Fitting an antibody to a charged surface of an HxlR family regulator

A surface rich in arginine and lysine is awkward to bind. Its charged groups are comfortable in water, so a partner that covers them must replace the lost hydration while accommodating their long, flexible stems. The target here, a bacterial transcriptional regulator of the HxlR family, presents such side chains on its helices, alongside strands and a proline-containing loop. The binder is an antibody Fv. All structures and binding effects described are computed estimates that only experiment could confirm.

Target sequence: MAHDESPHDGWHCPAERTLEFLSGKWRPMVIYWLMDGPLRFNALQRRLGGVTHRTLSKTLKEMESDGLLSRRDYGEIPPRVDYSLTEKGRSLRPVLEAMAAWAEAGR

Starting antibody: VH: EVQLVQSGAEVKKPGASVKVSCKASGYTFTDDHIYWVRQAPGQGLEWIGEIDPLTGKTNFNEKFKSRATLTVDTSTSTAYLELSSLRSEDTAVYYCARGDFILYWGQGTLVTVSS VL: DIQMTQSPSSLSASVGDRVTITCKASQNIYDLLAWFQQKPGKAPKGLIYSANKLASGVPSRFSGSGSGTDFTLTISSLQPEDFATYYCQQAFSDHRTFGQGTKVEIK

Modelled complex:
Amino acid sequence: MAHDESPHDGWHCPAERTLEFLSGKWRPMVIYWLMDGPLRFNALQRRLGGVTHRTLSKTLKEMESDGLLSRRDYGEIPPRVDYSLTEKGRSLRPVLEAMAAWAEAGR
Amino acid sequence: EVQLVQSGAEVKKPGASVKVSCKASGYTFTDDHIYWVRQAPGQGLEWIGEIDPLTGKTNFNEKFKSRATLTVDTSTSTAYLELSSLRSEDTAVYYCARGDFILYWGQGTLVTVSS
Amino acid sequence: DIQMTQSPSSLSASVGDRVTITCKASQNIYDLLAWFQQKPGKAPKGLIYSANKLASGVPSRFSGSGSGTDFTLTISSLQPEDFATYYCQQAFSDHRTFGQGTKVEIK
């Protein structure tokens, strides 16, 4: 995350801030699958396909730190942890939909 | 009440195979991965592998990958560990466990490999 | 793989003592750390998950702290039933690894 360095020429694109939240292969996909409600780690990993436990663990912790999702621990046996989008995370829906529409527009 | 109940102790000769069962009750079996961990006498805990009961997908500790097979039978809510080509150093208590942090464990199955 | 190193290897303490056990991960595992208690002849029992969350049914004298690489299990007032071996375990990667254990003996 390049929050310490400003371009020397003073240029900045507001989309750069959005890309920081959507960086990497997995973050957009995590947001996509959480749009329909909370999911447990294992359920999310199944939907993503091919993501390792280590990579998903890191991704979810970073997204939580960015304020895009929250974690709720339940007092069940065993403990159950669900991930859900925050209002900030949910607000990225139009961005993801635009990205999907562009990709599906054919070539 | 959530329970993981394992099959009884086994005594095997070197070169044989063993199959340990782990019957789950008190929760939806396909909700959690089943983990297998062993503990040799006087030693610490060693992860063997895990299985997702919903999809059958497995991950293994590389040390065991060529000799271990993990399966489930969802109709009986039972997970199985099969370990082949047994050696004396495979003598251990074998545990199944569940949950995101592997917090809840079966009672253990002693497997003794002796000539 | 991620090596988990506990200290001390063993300790002796009296009933009522405050006991502290440490666990160090060879790399950042965030808060994805669990603590277990094992009594002789018994399966391990989960005490703490997510570094500092108490598992259901575990007495409040047990607590966990830390993040990143350095973690601590504390027993605020040792009881006779707390004589056991304690293990840490990282849940960050697919290949789960455990500390070597800390044996707590009651004087």
């Amino acid at each position: 995350m390049a929050h310490d360095e400003s371009p020397h020429d003073g240029w900045h694109c507001p989309a750069e801030r959005t890309l920081e939240f959507l960086s990497g292969k997995w973050r957009p996909m995590v947001i996509y699958w959480l749009m329909d409600g909370p999911l447990r780690f294992n359920a999310l990993q199944r939907r993503l396909g091919g993501v390792t436990h280590r990579t998903l663990s890191k991704t979810l912790k970073e997204m939580e730190s960015d304020g895009l999702l929250s974690r709720r621990d339940y007092g069940e046996i065993p403990p159950r942890v669900d991930y859900s989008l925050t209002e900030k995370g949910r607000s990225l829906r139009p961005v993801l939909e635009a990205m999907a529409a562009w990709a599906e527009a054919g070539r | 009440e959530v329970q993981l109940v394992q099959s009884g102790a086994e005594v095997k000769k070197p070169g044989a195979s063993v199959k340990v069962s782990c019957k789950a009750s008190g929760y939806t079996f396909t909700d959690d991965h089943i983990y297998w961990v062993r503990q040799a006498p006087g030693q610490g805990l060693e992860w063997i592998g895990e299985i997702d009961p919903l999809t059958g997908k497995t991950n293994f500790n590389e040390k065991f990958k060529s000799r271990a097979t993990l399966t489930v039978d969802t109709s009986t809510s039972t997970a199985y560990l099969e370990l082949s080509s047994l050696r004396s150093e495979d003598t251990a208590v074998y545990y199944c466990a569940r949950g995101d942090f592997i917090l809840y464990w079966g009672q253990g199955t002693l497997v003794t490999v002796s000539s | 793989d991620i090596q988990m190193t506990q200290s001390p290897s063993s300790l002796s303490a009296s009933v009522g003592d405050r006991v502290t056990i440490t666990c160090k991960a060879s790399q950042n595992i965030y808060d994805l750390l669990a603590w277990f208690q094992q009594k002789p002849g018994k399966a391990p029992k989960g005490l703490i998950y997510s570094a500092n969350k108490l598992a259901s049914g575990v007495p409040s004298r047990f607590s966990g702290s830390g993040s990143g690489t350095d973690f601590t299990l504390t027993i605020s007032s040792l009881q006779p039933e707390d004589f056991a071996t304690y293990y840490c375990q990282q849940a960050f990667s697919d290949h789960r690894t455990f500390g070597q254990g800390t044996k707590v003996e009651i004087k």

Numbering runs sequentially along each chain. Antibody residues are labelled heavy or light, and all others belong to the target.

Design 1 makes the change light S93D and ranks better than the starting antibody. The serine, in CDR-L3, only grazes target His53 and Arg54, whereas the aspartate lies against Arg54 and forms a salt bridge with it. Light Gln27 loses its hydrogen bond to that arginine, but the charge pair seems to be worth more. This design becomes the current lead.

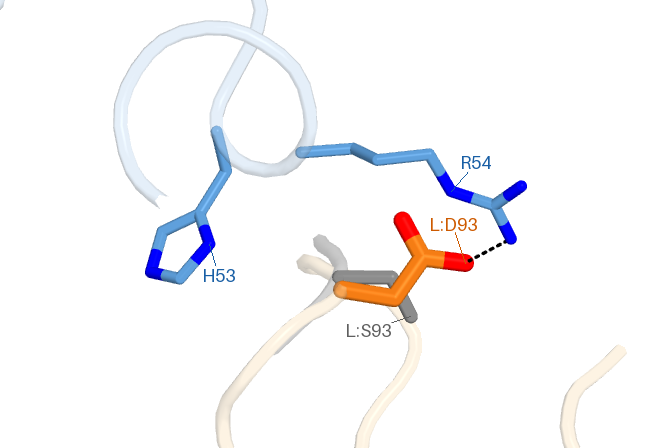
Light S93D beside target His53 and Arg54, with the old side chain in gray, the new one in orange and the target residues in blue. These views use one predicted model apiece and draw its polar contacts as dashes; some don't hold up in repeat predictions, and the text doesn't count them.

Design 2, light D93E, ranks about level with the current lead. Glutamate is longer by one methylene but keeps both the packing and the salt bridge at Arg54. Light Gln27 regains its hydrogen bond, and a backbone hydrogen bond to His53 passes from light Phe92 to light Ala91. Charge appears to matter more than length here, and the aspartate stays.

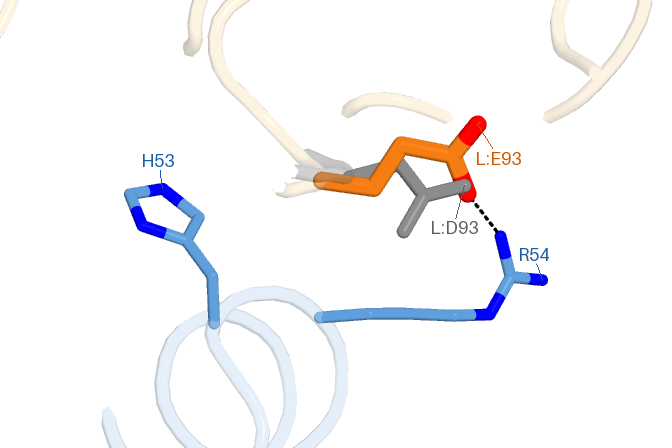
Light D93E beside target His53 and Arg54.

Design 3 combines heavy F101N/light L32W/light Y49K and is far inferior by the score. In the lead, heavy Phe101 of CDR-H3 rests on Arg71, light Leu32 of CDR-L1 rests on Lys61, and light Tyr49, a framework residue, packs against and hydrogen-bonds to Asp73. The variant cannot be placed reliably on the target. Losing two aromatic rings or crowding Lys61 with tryptophan could be responsible.

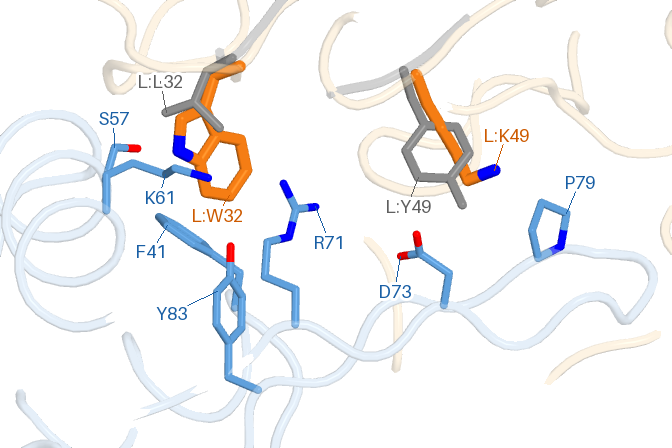
Light L32W/Y49K laid onto the earlier pose, near target Lys61, Arg71 and Asp73.

With heavy Y104H/light Y49R/light D93P, design 4 ranks far worse. Heavy Tyr104 of CDR-H3 covers Pro78 and Pro79 in the lead, while light Tyr49 meets Asp73 and light Asp93 pairs with Arg54. Proline cannot supply that charge and also constrains the loop. No dependable arrangement emerges, however, so the share of each change is unknown.

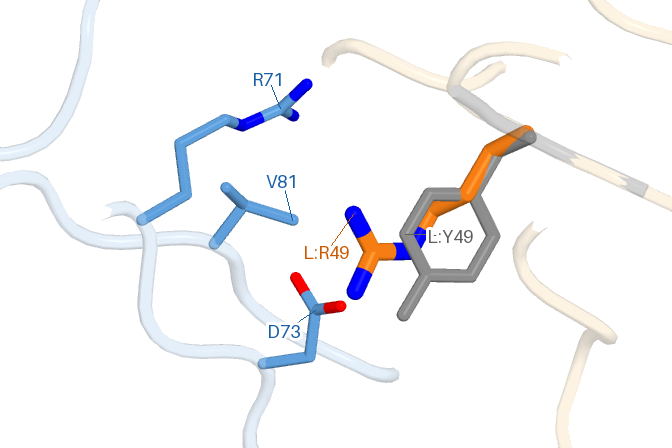
Light Y49R laid onto the earlier pose, near target Arg71, Asp73 and Val81.

Design 5, heavy H33K/light A55M/light S56A, is superior by the score. In CDR-H1, heavy Lys33 keeps the histidine's packing against Asn42 and adds a hydrogen bond to Gln45. In CDR-L2, light Met55 reaches Pro79 where alanine has no lasting contact, and light Ala56 sits against Ile77 as the serine does. Nonpolar side chains plausibly suit these nonpolar loop residues. Hydrogen bonds also rearrange around His53 and Arg54, and heavy Asp100 loses its salt bridge to Arg40. The three changes share the credit and pass into the current lead.

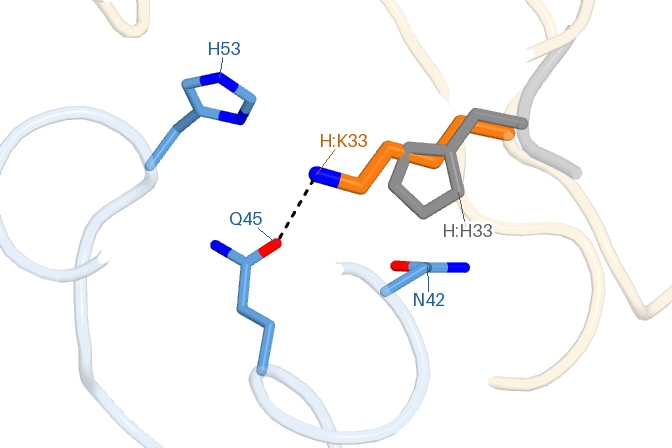
Heavy H33K with target Asn42, Gln45 and His53.

Design 6 introduces heavy D100E/heavy L103A/light K53R and ranks better. In CDR-H3, heavy Asp100 only brushes Val81, but the longer glutamate hydrogen-bonds to its backbone and restores the bridge to Arg40. Heavy Ala103 settles against Pro78 and Pro79, where leucine hardly reaches Pro79, although heavy Tyr104 gives up its own Pro79 contact. In CDR-L2, light Arg53 turns a marginal contact with Asp73 into a salt bridge, despite the like charge of Arg71 nearby. Better reach and closer fit may both contribute, and all three changes are carried forward.

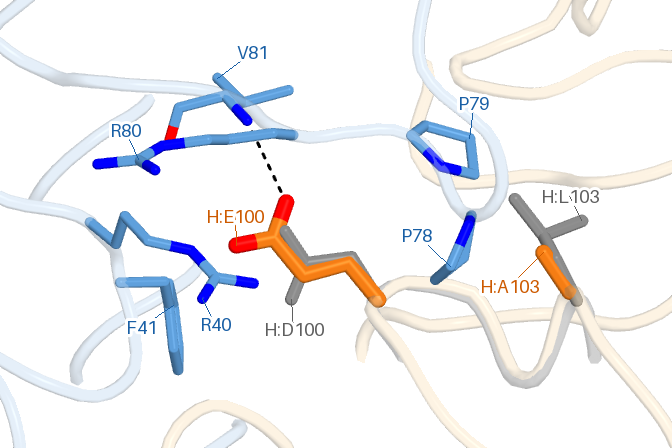
Heavy D100E/L103A with target Arg40, Pro78, Pro79 and Val81.

Light S50Q/A56N/F92E gives design 7, which ranks far worse than this new lead. Before the changes, light Phe92 lies across Arg54, Ser57 and Lys58, light Ala56 meets Ile77, and light Ser50 of CDR-L2 skims Arg71. Afterwards the antibody sits differently, with light Glu92 paired to Lys88, light Gln50 hydrogen-bonded to Ser70 and light Asn56 to the Asp73 backbone. These polar contacts apparently fail to replace the lost packing.

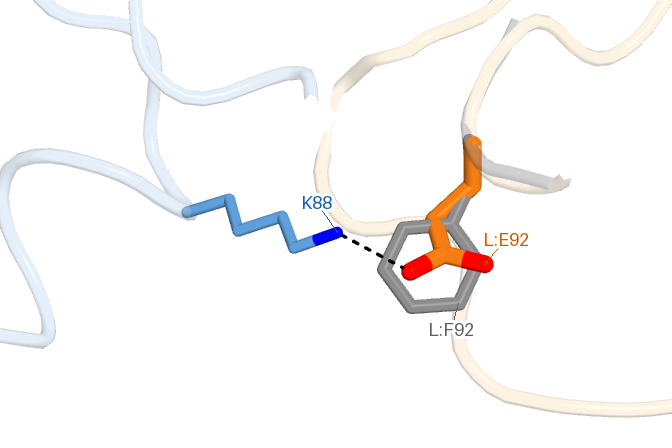
Light F92E near target Lys88, with the old binder laid onto the new pose.

Design 8, heavy D52W/heavy L54E/light S50E, is far inferior by the score. In CDR-H2, heavy Asp52 trades its salt bridge with Arg46 for tryptophan packing against Asn42, Gln45 and Arg46. Heavy Glu54 bridges to Arg46 in place of leucine packing, and light Glu50 bridges to Arg71. Further contacts form at Asn42, while heavy Ala103 leaves Pro78. The contacts look favorable and do not readily explain the result.

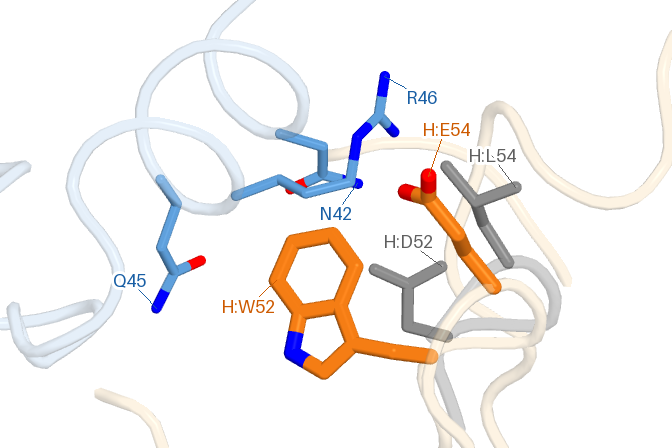
Heavy D52W/L54E with target Asn42, Gln45 and Arg46.

Design 9 carries heavy D31F/light Y30L/light D93R and ranks far worse. In the lead, the backbone of heavy Asp31 in CDR-H1 hydrogen-bonds to Arg40, and light Tyr30 in CDR-L1 lies along Lys58 and Lys61. The variant has no trustworthy placement. Arginine at light 93 would face Arg54 with a like charge, a plausible penalty, though inseparable from the loss of another acid and the tyrosine ring.

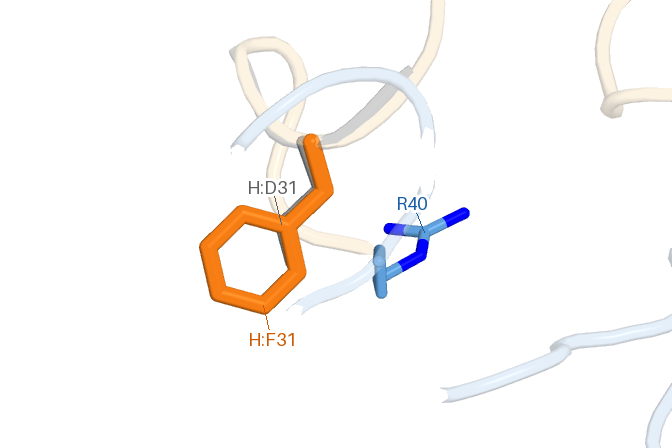
Heavy D31F laid onto the earlier pose, beside target Arg40.

Light Y30N/L32N/A91I makes design 10 far inferior by the score. The two CDR-L1 asparagines scarcely reach the target, so packing against Lys58 and Lys61 disappears, as does the salt bridge from light Asp31 to Lys61. Light Ile91 in CDR-L3 keeps the backbone hydrogen bond to His53. The lysine stems probably need more nonpolar surface than asparagine offers, although a cost from the isoleucine cannot be excluded.

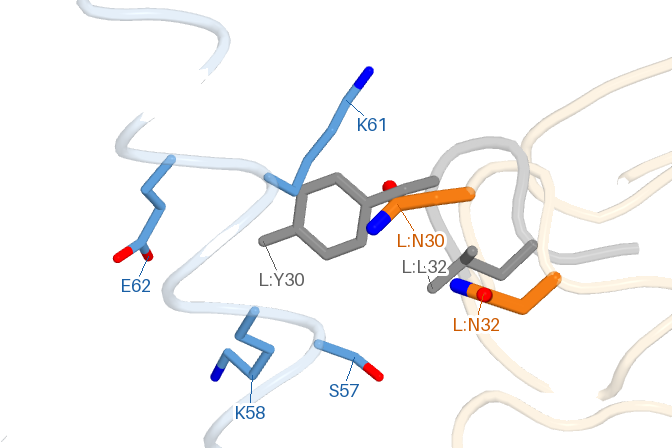
Light Y30N/L32N with target Ser57, Lys58, Lys61 and Glu62.

Design 11 is heavy D52W alone, and it ranks far worse. Tryptophan again spreads over Asn42, Gln45 and Arg46 at the expense of the salt bridge. Heavy Thr30 also loses its backbone hydrogen bond to Arg46, and contacts with Pro78 and Lys58 slip. Arg46 seems to need a countercharge more than a large cover. This one change could account for the decline in design 8, leaving the two glutamates there unjudged.

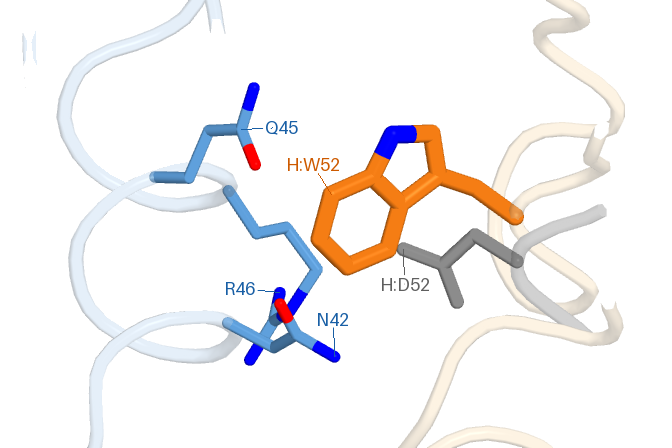
Heavy D52W with target Asn42, Gln45 and Arg46.

In design 12, light Y49S/F92A/D93W ranks far worse than the current lead. The changes remove one ring from Asp73 and Pro79, another from Arg54, Ser57 and Lys58, and the acid that pairs with Arg54. Their combined loss is a likely cause, but the modelled complex is too uncertain to show any new contacts.

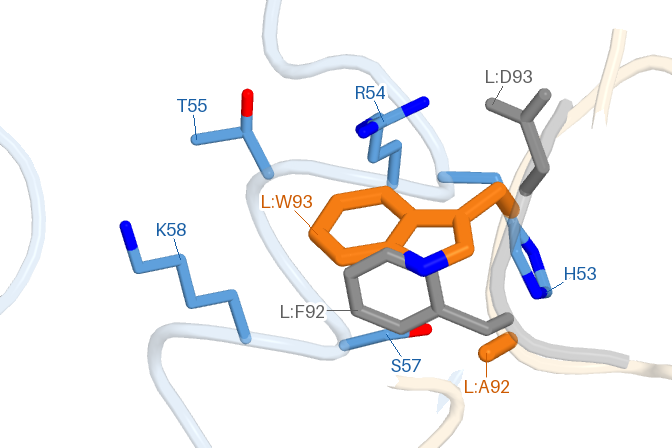
Light F92A/D93W laid onto the earlier pose, near target His53, Arg54, Ser57 and Lys58.

Design 13, heavy D31N/heavy A103P/light D31S, is far inferior by the score. Light Asp31 in CDR-L1 bridges to both Lys61 and Arg71, which serine cannot do. Asparagine at heavy 31 removes a negative charge near Arg40, and proline at heavy 103 may distort the loop against Pro78 and Pro79. With no reliable binding geometry, these remain possibilities.

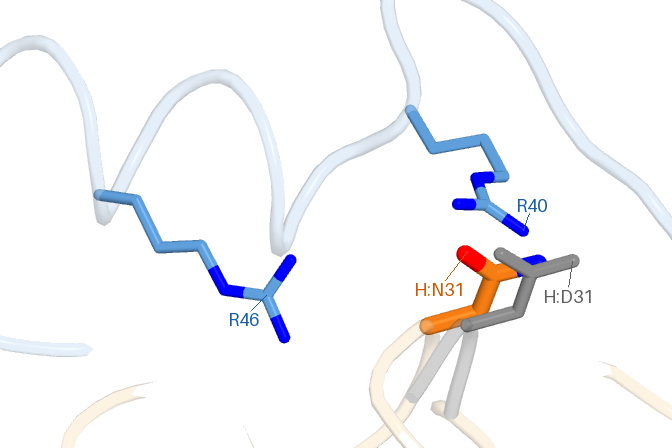
Heavy D31N with target Arg40 and Arg46.

Design 14 brings in light Y30W/L32M/R96H and ranks worse. Tryptophan keeps the packing against Lys58 and Lys61, and methionine meets Ser57 as well as Lys61. Light 96, in CDR-L3, only brushes His53 with either side chain. Heavy Glu100 gains contacts while heavy Ala103 loses Pro78, so the cause is unclear. Preserved lysine packing may explain why the decline is smaller than in design 10.

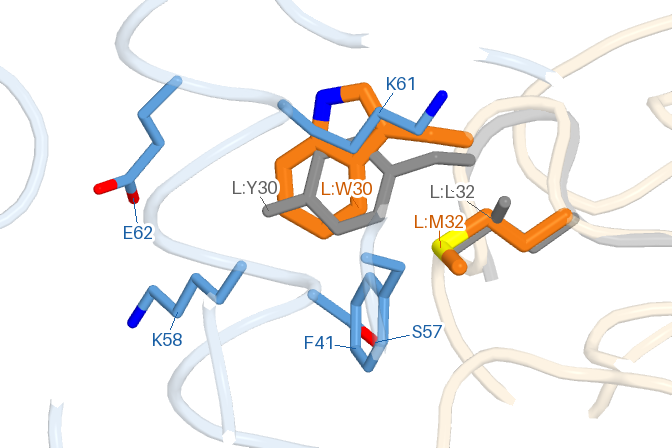
Light Y30W/L32M with target Ser57, Lys58 and Lys61.

Design 15, heavy G99R, ranks far worse. The CDR-H3 glycine makes only glancing contact with Pro78, yet the variant finds no convincing position on the target, so lost contacts do not explain it. Arginine may crowd the loop, disfavor a backbone shape open to glycine, or be repelled by the basic surface.

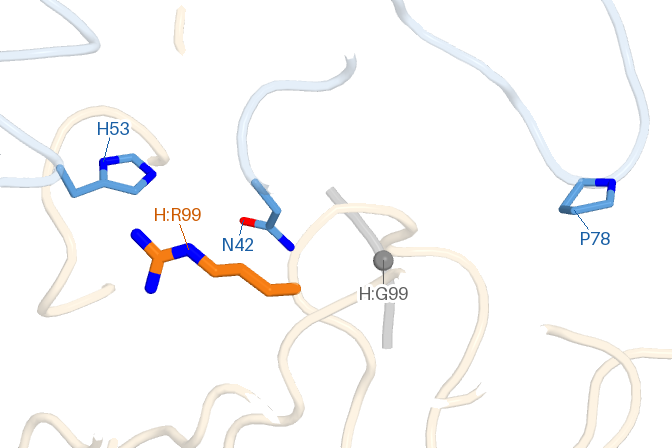
Heavy G99R laid onto the earlier pose, near target Asn42, His53 and Pro78.

The best design overall is design 6, which carries heavy H33K/D100E/L103A and light K53R/A55M/S56A/S93D. It ranks far better than the starting antibody, and its interface is predicted with moderate confidence.

Final antibody: VH: EVQLVQSGAEVKKPGASVKVSCKASGYTFTDDKIYWVRQAPGQGLEWIGEIDPLTGKTNFNEKFKSRATLTVDTSTSTAYLELSSLRSEDTAVYYCARGEFIAYWGQGTLVTVSS VL: DIQMTQSPSSLSASVGDRVTITCKASQNIYDLLAWFQQKPGKAPKGLIYSANRLMAGVPSRFSGSGSGTDFTLTISSLQPEDFATYYCQQAFDDHRTFGQGTKVEIK

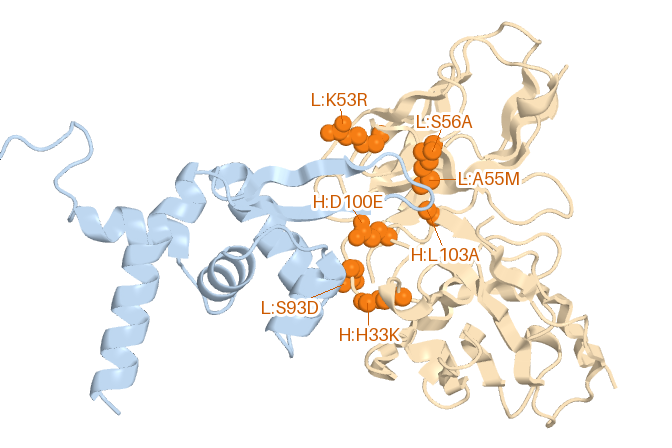
The whole final complex, with the target in pale blue, the binder in pale orange and the side chains that differ from the start as orange spheres.

The predictions favor a binder that meets this target's basic residues with well-placed acids: heavy Asp32 and Glu100 at Arg40, heavy Asp52 at Arg46, light Asp31 at Lys61 and Arg71, and either aspartate or glutamate at light 93 for Arg54. They also favor aromatic or aliphatic cover along the helical arginine and lysine stems, supplied by light Tyr30, Leu32 and Phe92. The loop from Ile77 to Pro79 takes largely nonpolar partners, namely heavy Ala103 and Tyr104 and light Tyr49, Met55 and Ala56. Positive side chains fit where they have a specific partner, as with heavy Lys33 at Gln45 and light Arg53 at Asp73.

The clearest changes to avoid are tryptophan at heavy 52 and arginine at heavy 99, each tested alone. Less directly, the combined changes argue against removing or reversing the paired acids, and against replacing the interface's aromatic rings with small or polar side chains.